# A minibinder against a cyanobacterial intermediate-associated protein 30 domain

The starting design is a 63-residue, three-helix minibinder. It lies across the strands, loops and a short helix of an NADH:ubiquinone oxidoreductase intermediate-associated protein 30 domain-containing protein from Cyanobacteriota, whose sequence here may represent a single domain.

Target: MTTPPPQPAPQIRVIASGAAFNAWSSLNDTIMGGSSRAGCRITDDGLLLEGDVVSEGGGFVSCRSPVFKPPLDLTAYRGLRLSLDGQGRSFKFAVACRDGVLGLTELIPGGLRWVSTVPTQPNGLTVVEIPFAQLKPVVRASPIKLPLRFDSSCITRLQLLHSRFGDDGEANPGYRSGSIQLLIRSIEAF

Starting binder: MSEAEKEVEKFKESIKDAVDYFSEKEKKSRFKYAVKRLEEISKKNPSFDLKKEIKKVKKIIFN

Co-folded model of the target and the binder:
Amino acid sequence: MTTPPPQPAPQIRVIASGAAFNAWSSLNDTIMGGSSRAGCRITDDGLLLEGDVVSEGGGFVSCRSPVFKPPLDLTAYRGLRLSLDGQGRSFKFAVACRDGVLGLTELIPGGLRWVSTVPTQPNGLTVVEIPFAQLKPVVRASPIKLPLRFDSSCITRLQLLHSRFGDDGEANPGYRSGSIQLLIRSIEAF
Amino acid sequence: MSEAEKEVEKFKESIKDAVDYFSEKEKKSRFKYAVKRLEEISKKNPSFDLKKEIKKVKKIIFN
């Protein structure tokens, strides 16, 4: 008895594009008492996060996918390609996944997120490829001693965010308060 | 799962998506805000274990 050879991976998989950002929603610093107001709306050209970033009390706006049920399995791919117009702001792309090793990362109280910084051009689209291998784990000051590896087989949520803070509480040099527009044209696996 | 349990789980998951983007100095006021939200849910649901959920949120914010 022989096993069949592995199927070749599709070259590109569209995760969300154009008007097909179903159930994406905003999450702003108001969840923890801030005053920023940004909302998501679907347009023919993609998902538009639009509103105002207010530094006092937060300085954080974002949009998120729904929780994927079932989780996305992107093991056939190397990463995610984003096409977005962020008008010169620097964003973070955050990925939530379930750890495939006994589910131990679900015991982390602050949760585990895998992030990459996304600078954007001042005018027009930015296209960025984010290999899964380049995502960096972010855990709330938790002393996690387990070996951590990004598991692309169980992706549960995607998020794009703009925050006054970058890494480890340091300022985000690409932060800009006030009126914001982020157009996400597409998210594709490559 | 009750509506109150769903609301609290959604709230805790949303905090996890936001907490890394507040300063350490701001987290105390953010925790106080989160406690007020849990107290509101507790008033609507007599069986809600407020003390247990406050401990969980504290770990999310300060751990």
């Amino acid at each position: 008895m022989t096993t069949p050879p592995p199927q070749p991976a599709p070259q590109i998989r569209v995760i969300a594009s154009g008007a097909a950002f179903n159930a994406w929603s905003s999450l702003n610093d108001t969840i923890m008492g801030g005053s920023s107001r940004a909302g998501c709306r679907i347009t023919d050209d993609g998902l538009l996060l639009e509103g105002d970033v207010v530094s006092e009390g937060g300085g954080f706006v974002s949009c998120r996918s729904p929780v994927f049920k079932p989780p996305l399995d992107l093991t056939a791919y190397r990463g995610l390609r984003l096409s977005l117009d962020g008008q010169g702001r620097s964003f973070k792309f955050a990925v939530a996944c379930r750890d495939g090793v006994l589910g131990l990362t679900e015991l982390i109280p602050g949760g585990l997120r895998w992030v990459s910084t996304v600078p954007t051009q001042p005018n027009g689209l930015t296209v960025v490829e984010i290999p899964f291998a380049q995502l960096k784990p972010v855990v709330r000051a938790s002393p996690i001693k387990l070996p951590l590896r990004f598991d692309s087989s169980c992706i549960t949520r995607l998020q794009l965010l703009h925050s006054r803070f970058g890494d480890d509480g340091e300022a985000n040099p690409g932060y800009r308060s006030g009126s914001i527009q982020l157009l996400i044209r597409s998210i594709e696996a490559f | 799962m009750s509506e109150a349990e769903k609301e609290v789980e959604k709230f805790k998951e949303s905090i996890k998506d936001a907490v890394d983007y507040f300063s350490e100095k701001e987290k105390k006021s953010r925790f106080k805000y989160a406690v007020k939200r849990l107290e509101e849910i507790s008033k609507k649901n007599p069986s809600f274990d407020l003390k247990k959920e406050i401990k969980k949120v504290k770990k999310i914010i300060f751990n």

The binder's first helix crosses the target's strands near Arg64 and Arg113, and the loop that follows reaches target Phe60, Leu161 and Phe165. All three binder helices touch the target's short helix at Ile31 or Met32, and the third also meets target Pro109 and Gly110. Every structure and effect on binding described here is computed, not measured.

## The end of the first helix and the second helix

D17F makes predicted binding far weaker than in the starting design, our first incumbent. Binder Asp17, on the first helix, forms salt bridges with target Arg64, Arg113 and Arg157, while its backbone hydrogen-bonds to target Gln159. The variant has no reliable pose, probably because a phenyl ring cannot balance that concentration of positive charge.

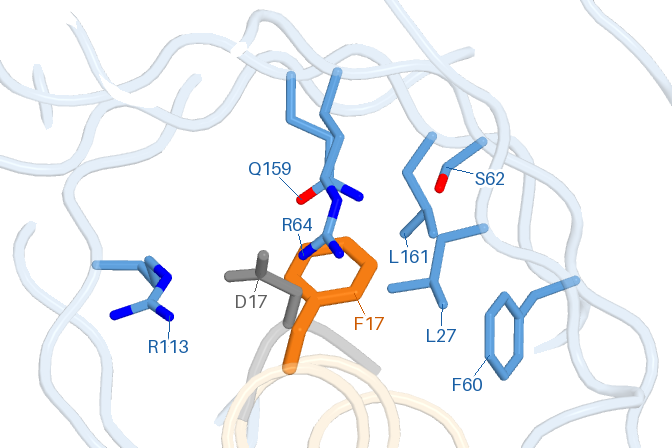
D17F near target Arg64, Arg113 and Gln159, with the old side chain gray, the new one orange and target residues blue. The close-ups each come from a single predicted structure, whose polar contacts are dashed; a bond that most other predictions lack is treated as absent in the text.

With E26N, computed binding is essentially unchanged, and the incumbent stays. Glu26, on the binder's second helix, pairs with target Arg164, whereas asparagine only grazes target Phe165. Binder Ser14 also loses contact with target Ile31. This salt bridge appears dispensable.

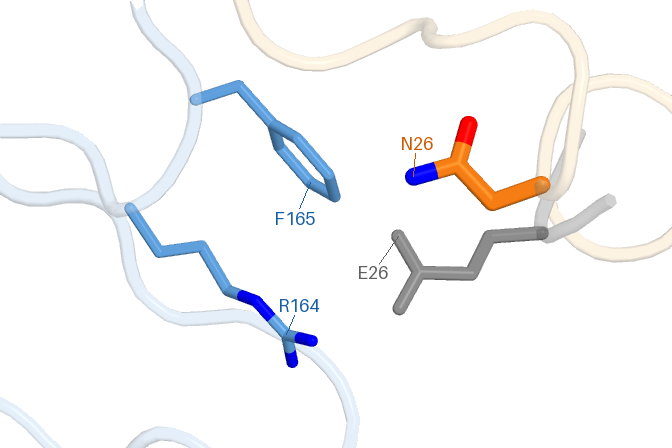
E26N beside target Arg164 and Phe165.

Y33N is expected to hurt badly. Binder Tyr33, further along the second helix, rests against target Ile31, Met32 and Gly33. A small polar amide presumably cannot cover this greasy surface as the ring does, and no dependable complex emerges.

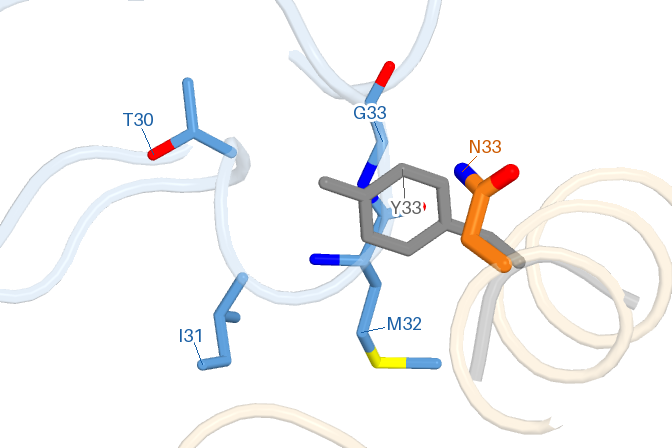
Y33N, overlaid on the earlier pose, by target Ile31, Met32 and Gly33.

## The connecting loop and the third helix

For S23Y, computed binding drops steeply. Ser23, in the binder's loop after the first helix, sits against target Phe165. Tyrosine may be too bulky there, though without a trustworthy pose that remains a guess.

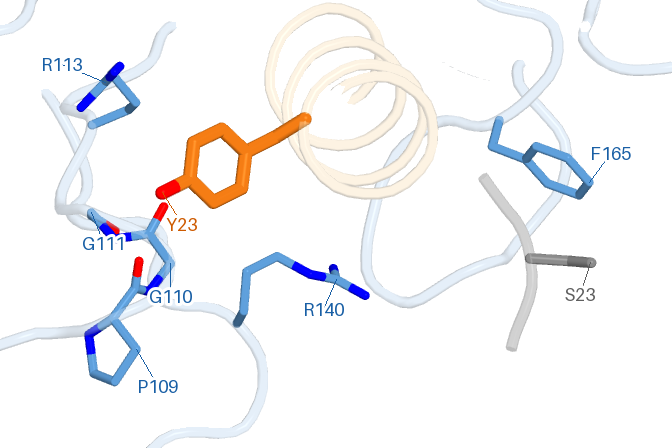
S23Y, overlaid on the earlier pose, with target Arg113, Arg140 and Phe165.

Predicted binding is weaker with I60Y. Both side chains touch target Gly110 from the binder's third helix, so the ring finds no new partner. Meanwhile, binder Lys16 leaves target Gly110 and binder Asp17 loses its backbone bond to target Gln159, suggesting that the extra bulk nudges the first helix. The starting design remains the incumbent.

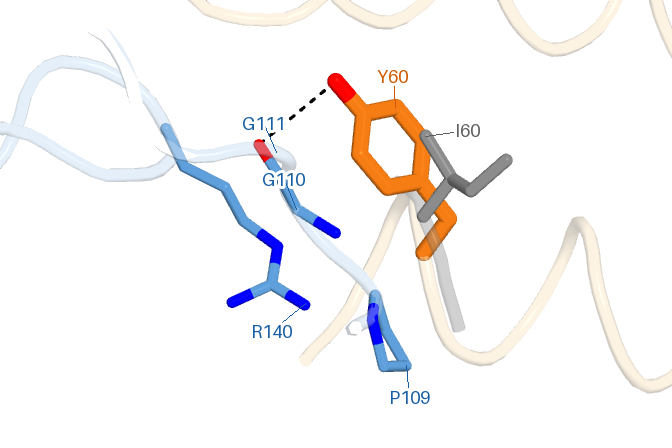
I60Y next to target Pro109, Gly110 and Arg140.

## Around target Ile31

F11Y sends computed binding sharply up and gives a new incumbent. Binder Phe11, on the first helix, lies against target Ile31. Tyrosine keeps that packing and adds a hydrogen bond to the same residue's backbone. The hydroxyl likely satisfies a polar group at the edge of a hydrophobic patch, outweighing the lost contact between binder Ile60 and target Gly110.

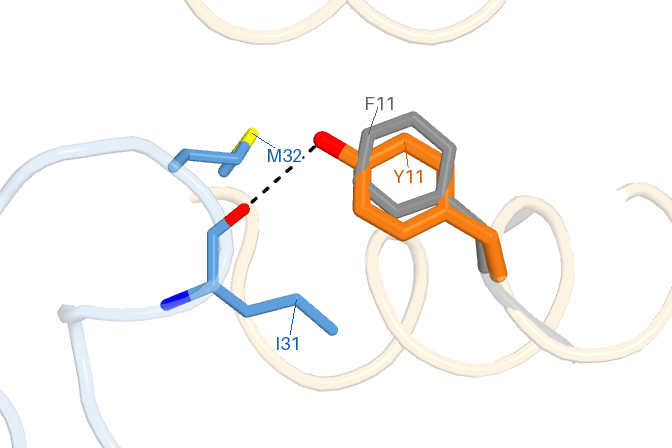
F11Y with target Ile31 and Met32.

R37K leaves predicted binding about level and is not kept. Arg37, on the binder's second helix, only brushes target Ile31, and lysine makes no persistent contact. A backbone hydrogen bond from binder Ile60 to target Arg140 also disappears, at little apparent cost.

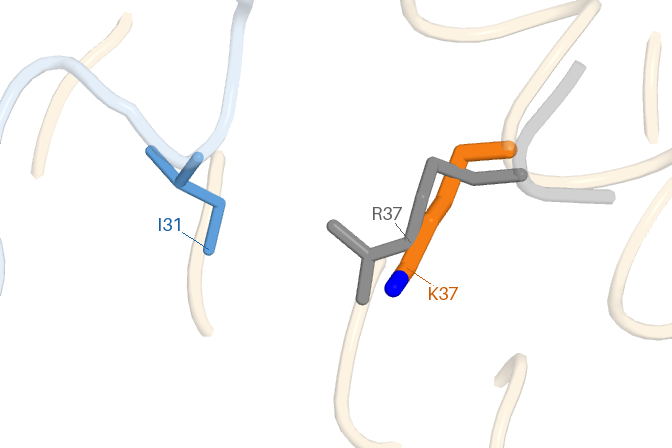
R37K near target Ile31.

## The basic face and its surroundings

D17N is computed to be strongly unfavorable. In the incumbent, binder Asp17 pairs with target Arg64 and Arg113 and contacts target Gln159. Asparagine has nearly the same shape but no charge, and the complex no longer settles into a convincing pose. Together with D17F, this points to the negative charge as what matters.

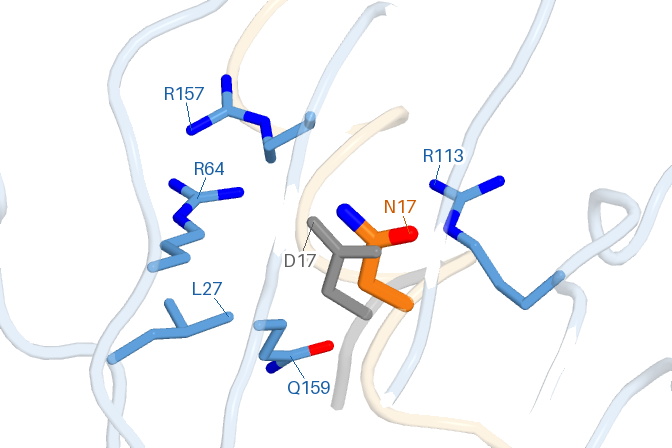
D17N, overlaid on the earlier pose, among target Arg64, Arg113, Arg157 and Gln159.

Y21E gives stronger predicted binding and joins F11Y in the incumbent. Before this edit, the binder's loop residue Tyr21 has moved from its starting site to lie along target Ala141, Ser142, Phe165, Asp168 and Gly169. Glutamate returns to target Phe60, Leu161 and Ser163, forms salt bridges with target Lys92 and Arg113, and hydrogen-bonds to target Ser163 and Arg164. Its methylenes can pack while its carboxylate reaches the basic residues, which plausibly explains the gain. Target Arg113 also trades its salt bridge with binder Asp17 for one with binder Asp20.

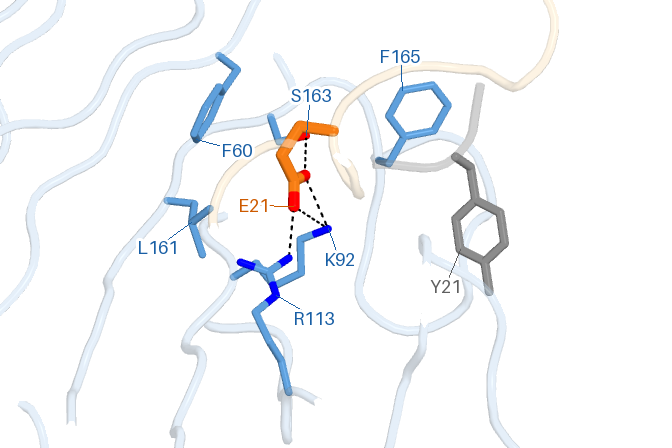
Y21E, with the old binder overlaid on the new pose, by target Phe60, Lys92, Arg113 and Ser163.

Computed binding hardly moves with K56E, so the incumbent stands. Neither side chain at this third-helix position holds a contact with the target. Added negative charge seems to need a partner within reach.

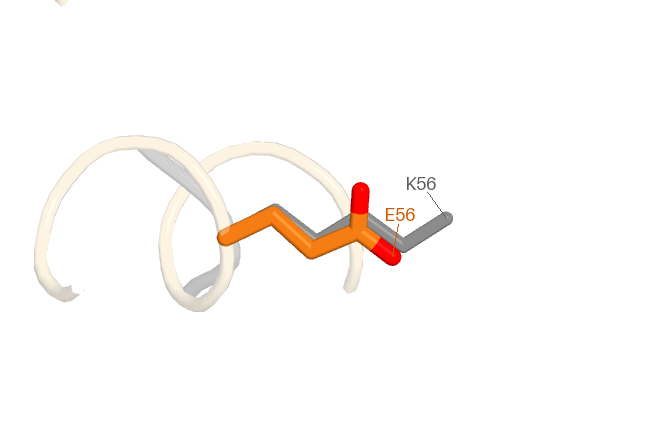
K56E, with no target residue near enough to draw.

## Across the first helix, loop and flanking helices

A18E+V19T+R30L is expected to hurt severely. In the incumbent, binder Ala18 touches target Phe60, binder Val19 touches target Met32, and binder Arg30 lies on target Met32 while hydrogen-bonding to the backbone there and at target Gly33. The variant yields no credible pose. Putting polar groups into hydrophobic contacts could be responsible, as could leucine replacing the arginine, but the effects cannot be separated.

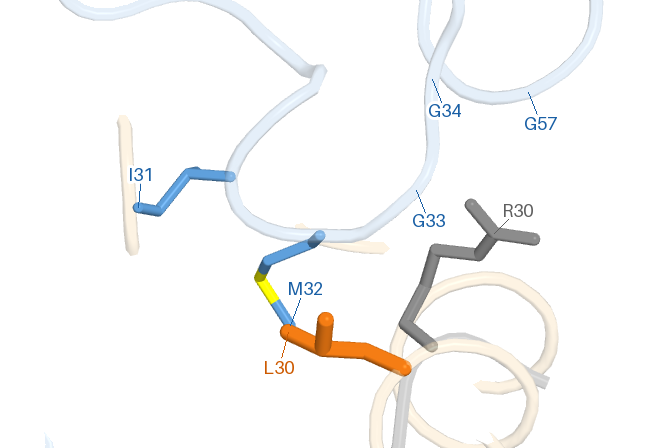
R30L, overlaid on the earlier pose, near target Met32, Gly33 and Gly57.

Predicted binding is also far weaker with I15T+D17N+A18P, whose placement is uncertain. These first-helix edits shrink the side chain that meets target Met32, neutralize the partner of target Arg64 and Arg157, and put a helix-disrupting proline where alanine meets target Phe60. D17N alone was very damaging in an earlier incumbent, so it may be explanation enough.

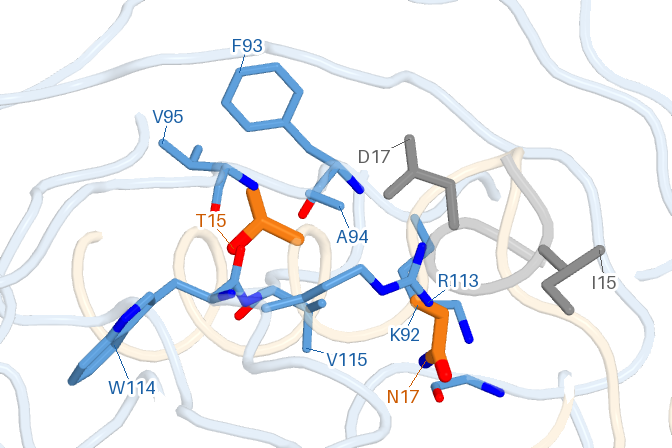
D17N and I15T, overlaid on the earlier pose, near target Lys92, Ala94, Arg113 and Val115.

With D20W+E21Q+N63E, computed binding goes down. Binder Trp20 gives up aspartate's salt bridge with target Arg113 but spreads over target Lys92, Ala94, Arg113, Val115 and Leu161, with new hydrogen bonds nearby. Binder Gln21 keeps target Leu161 and Ser163 but loses the salt bridges to target Lys92 and Arg113. At the binder's C-terminus, Glu63 engages target Pro109 and Arg140, which asparagine only skimmed. The added packing may not repay the loss of the loop's acids, although no edit is isolated. The incumbent stays.

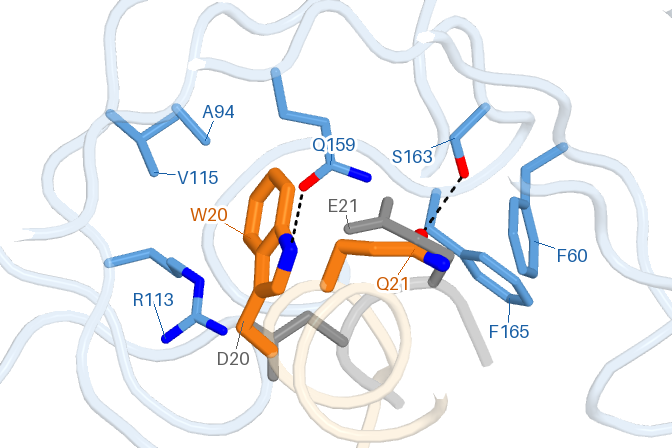
D20W and E21Q with target Phe60, Ala94, Arg113, Val115 and Ser163.

D17H+Y33M+I60K is computed to be highly unfavorable and gives no well-defined complex. It removes the binder's acid facing target Arg64 and Arg157 and its ring over target Ile31 to Gly33. It also places a lysine where binder Ile60 lightly touches target Pro109, Gly110 and Arg140. Any of these could contribute, and the result fits the earlier sensitivity of binder positions 17 and 33.

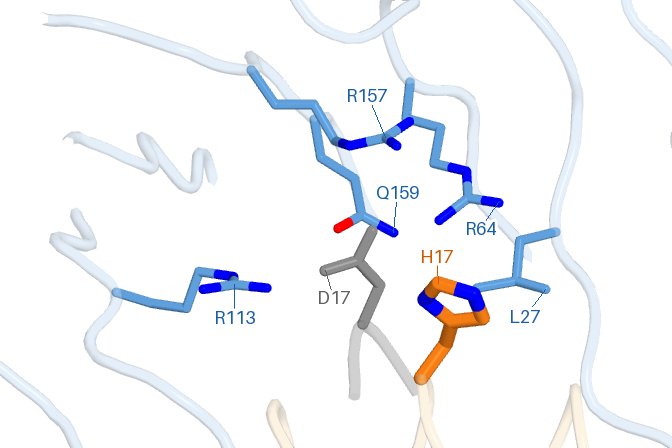
D17H with target Arg64, Arg113, Arg157 and Gln159.

S14D+R30G+K59E is expected to help, and this variant becomes the incumbent. On the binder's first helix, Asp14 replaces serine's hydrogen bond to target Arg64 with a salt bridge and touches target Leu27 as well as Ile31. Binder Gly30 gives up arginine's hydrogen bonds and scarcely reaches target Met32, while binder Glu59 rests on target Pro109 as lysine did. Binder Asp20 gains contact with target Val138 and binder Glu26 with target Gly57, though binder Lys10 now sits near the like-charged target Arg64. The new salt bridge and lower positive charge are both plausible causes, but the credit belongs to the set.

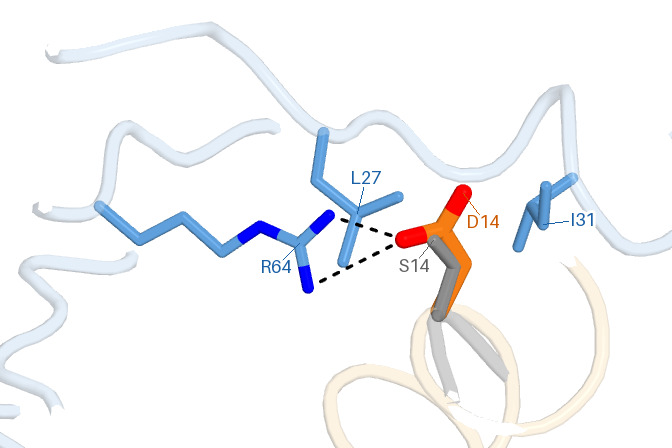
S14D beside target Leu27, Ile31 and Arg64.

## The complex as a whole

The best design carries F11Y+S14D+Y21E+R30G+K59E. Its predicted binding is far stronger than the starting design's, and its interface is modelled with confidence.

Final binder: MSEAEKEVEKYKEDIKDAVDEFSEKEKKSGFKYAVKRLEEISKKNPSFDLKKEIKKVKEIIFN

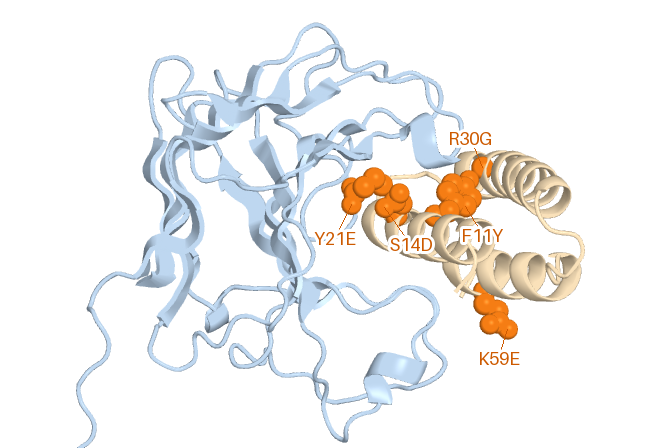
The final complex, with the target pale blue, the binder pale orange and side chains that differ from the start as orange spheres.

The predictions favor acids placed directly against the target's basic face. Binder Asp17 is central, pairing with target Arg64 and Arg157, and Glu21 suits the site by target Lys92 and Arg113. Binder Asp14 and Asp20 fit the same pattern, though neither was tested alone. Beside this face, the target's Ile31 to Gly33 stretch favors aromatic cover, from binder Tyr33 and from a Tyr11 whose hydroxyl reaches the backbone. Binder Ala18, Phe22 and Ile61 supply further packing around target Phe60 and Met32.

The models argue against neutralizing binder position 17, putting a small polar residue at 33, or adding a bulky tyrosine at 23 or 60. The edits tried at 26, 37 and 56 make little predicted difference.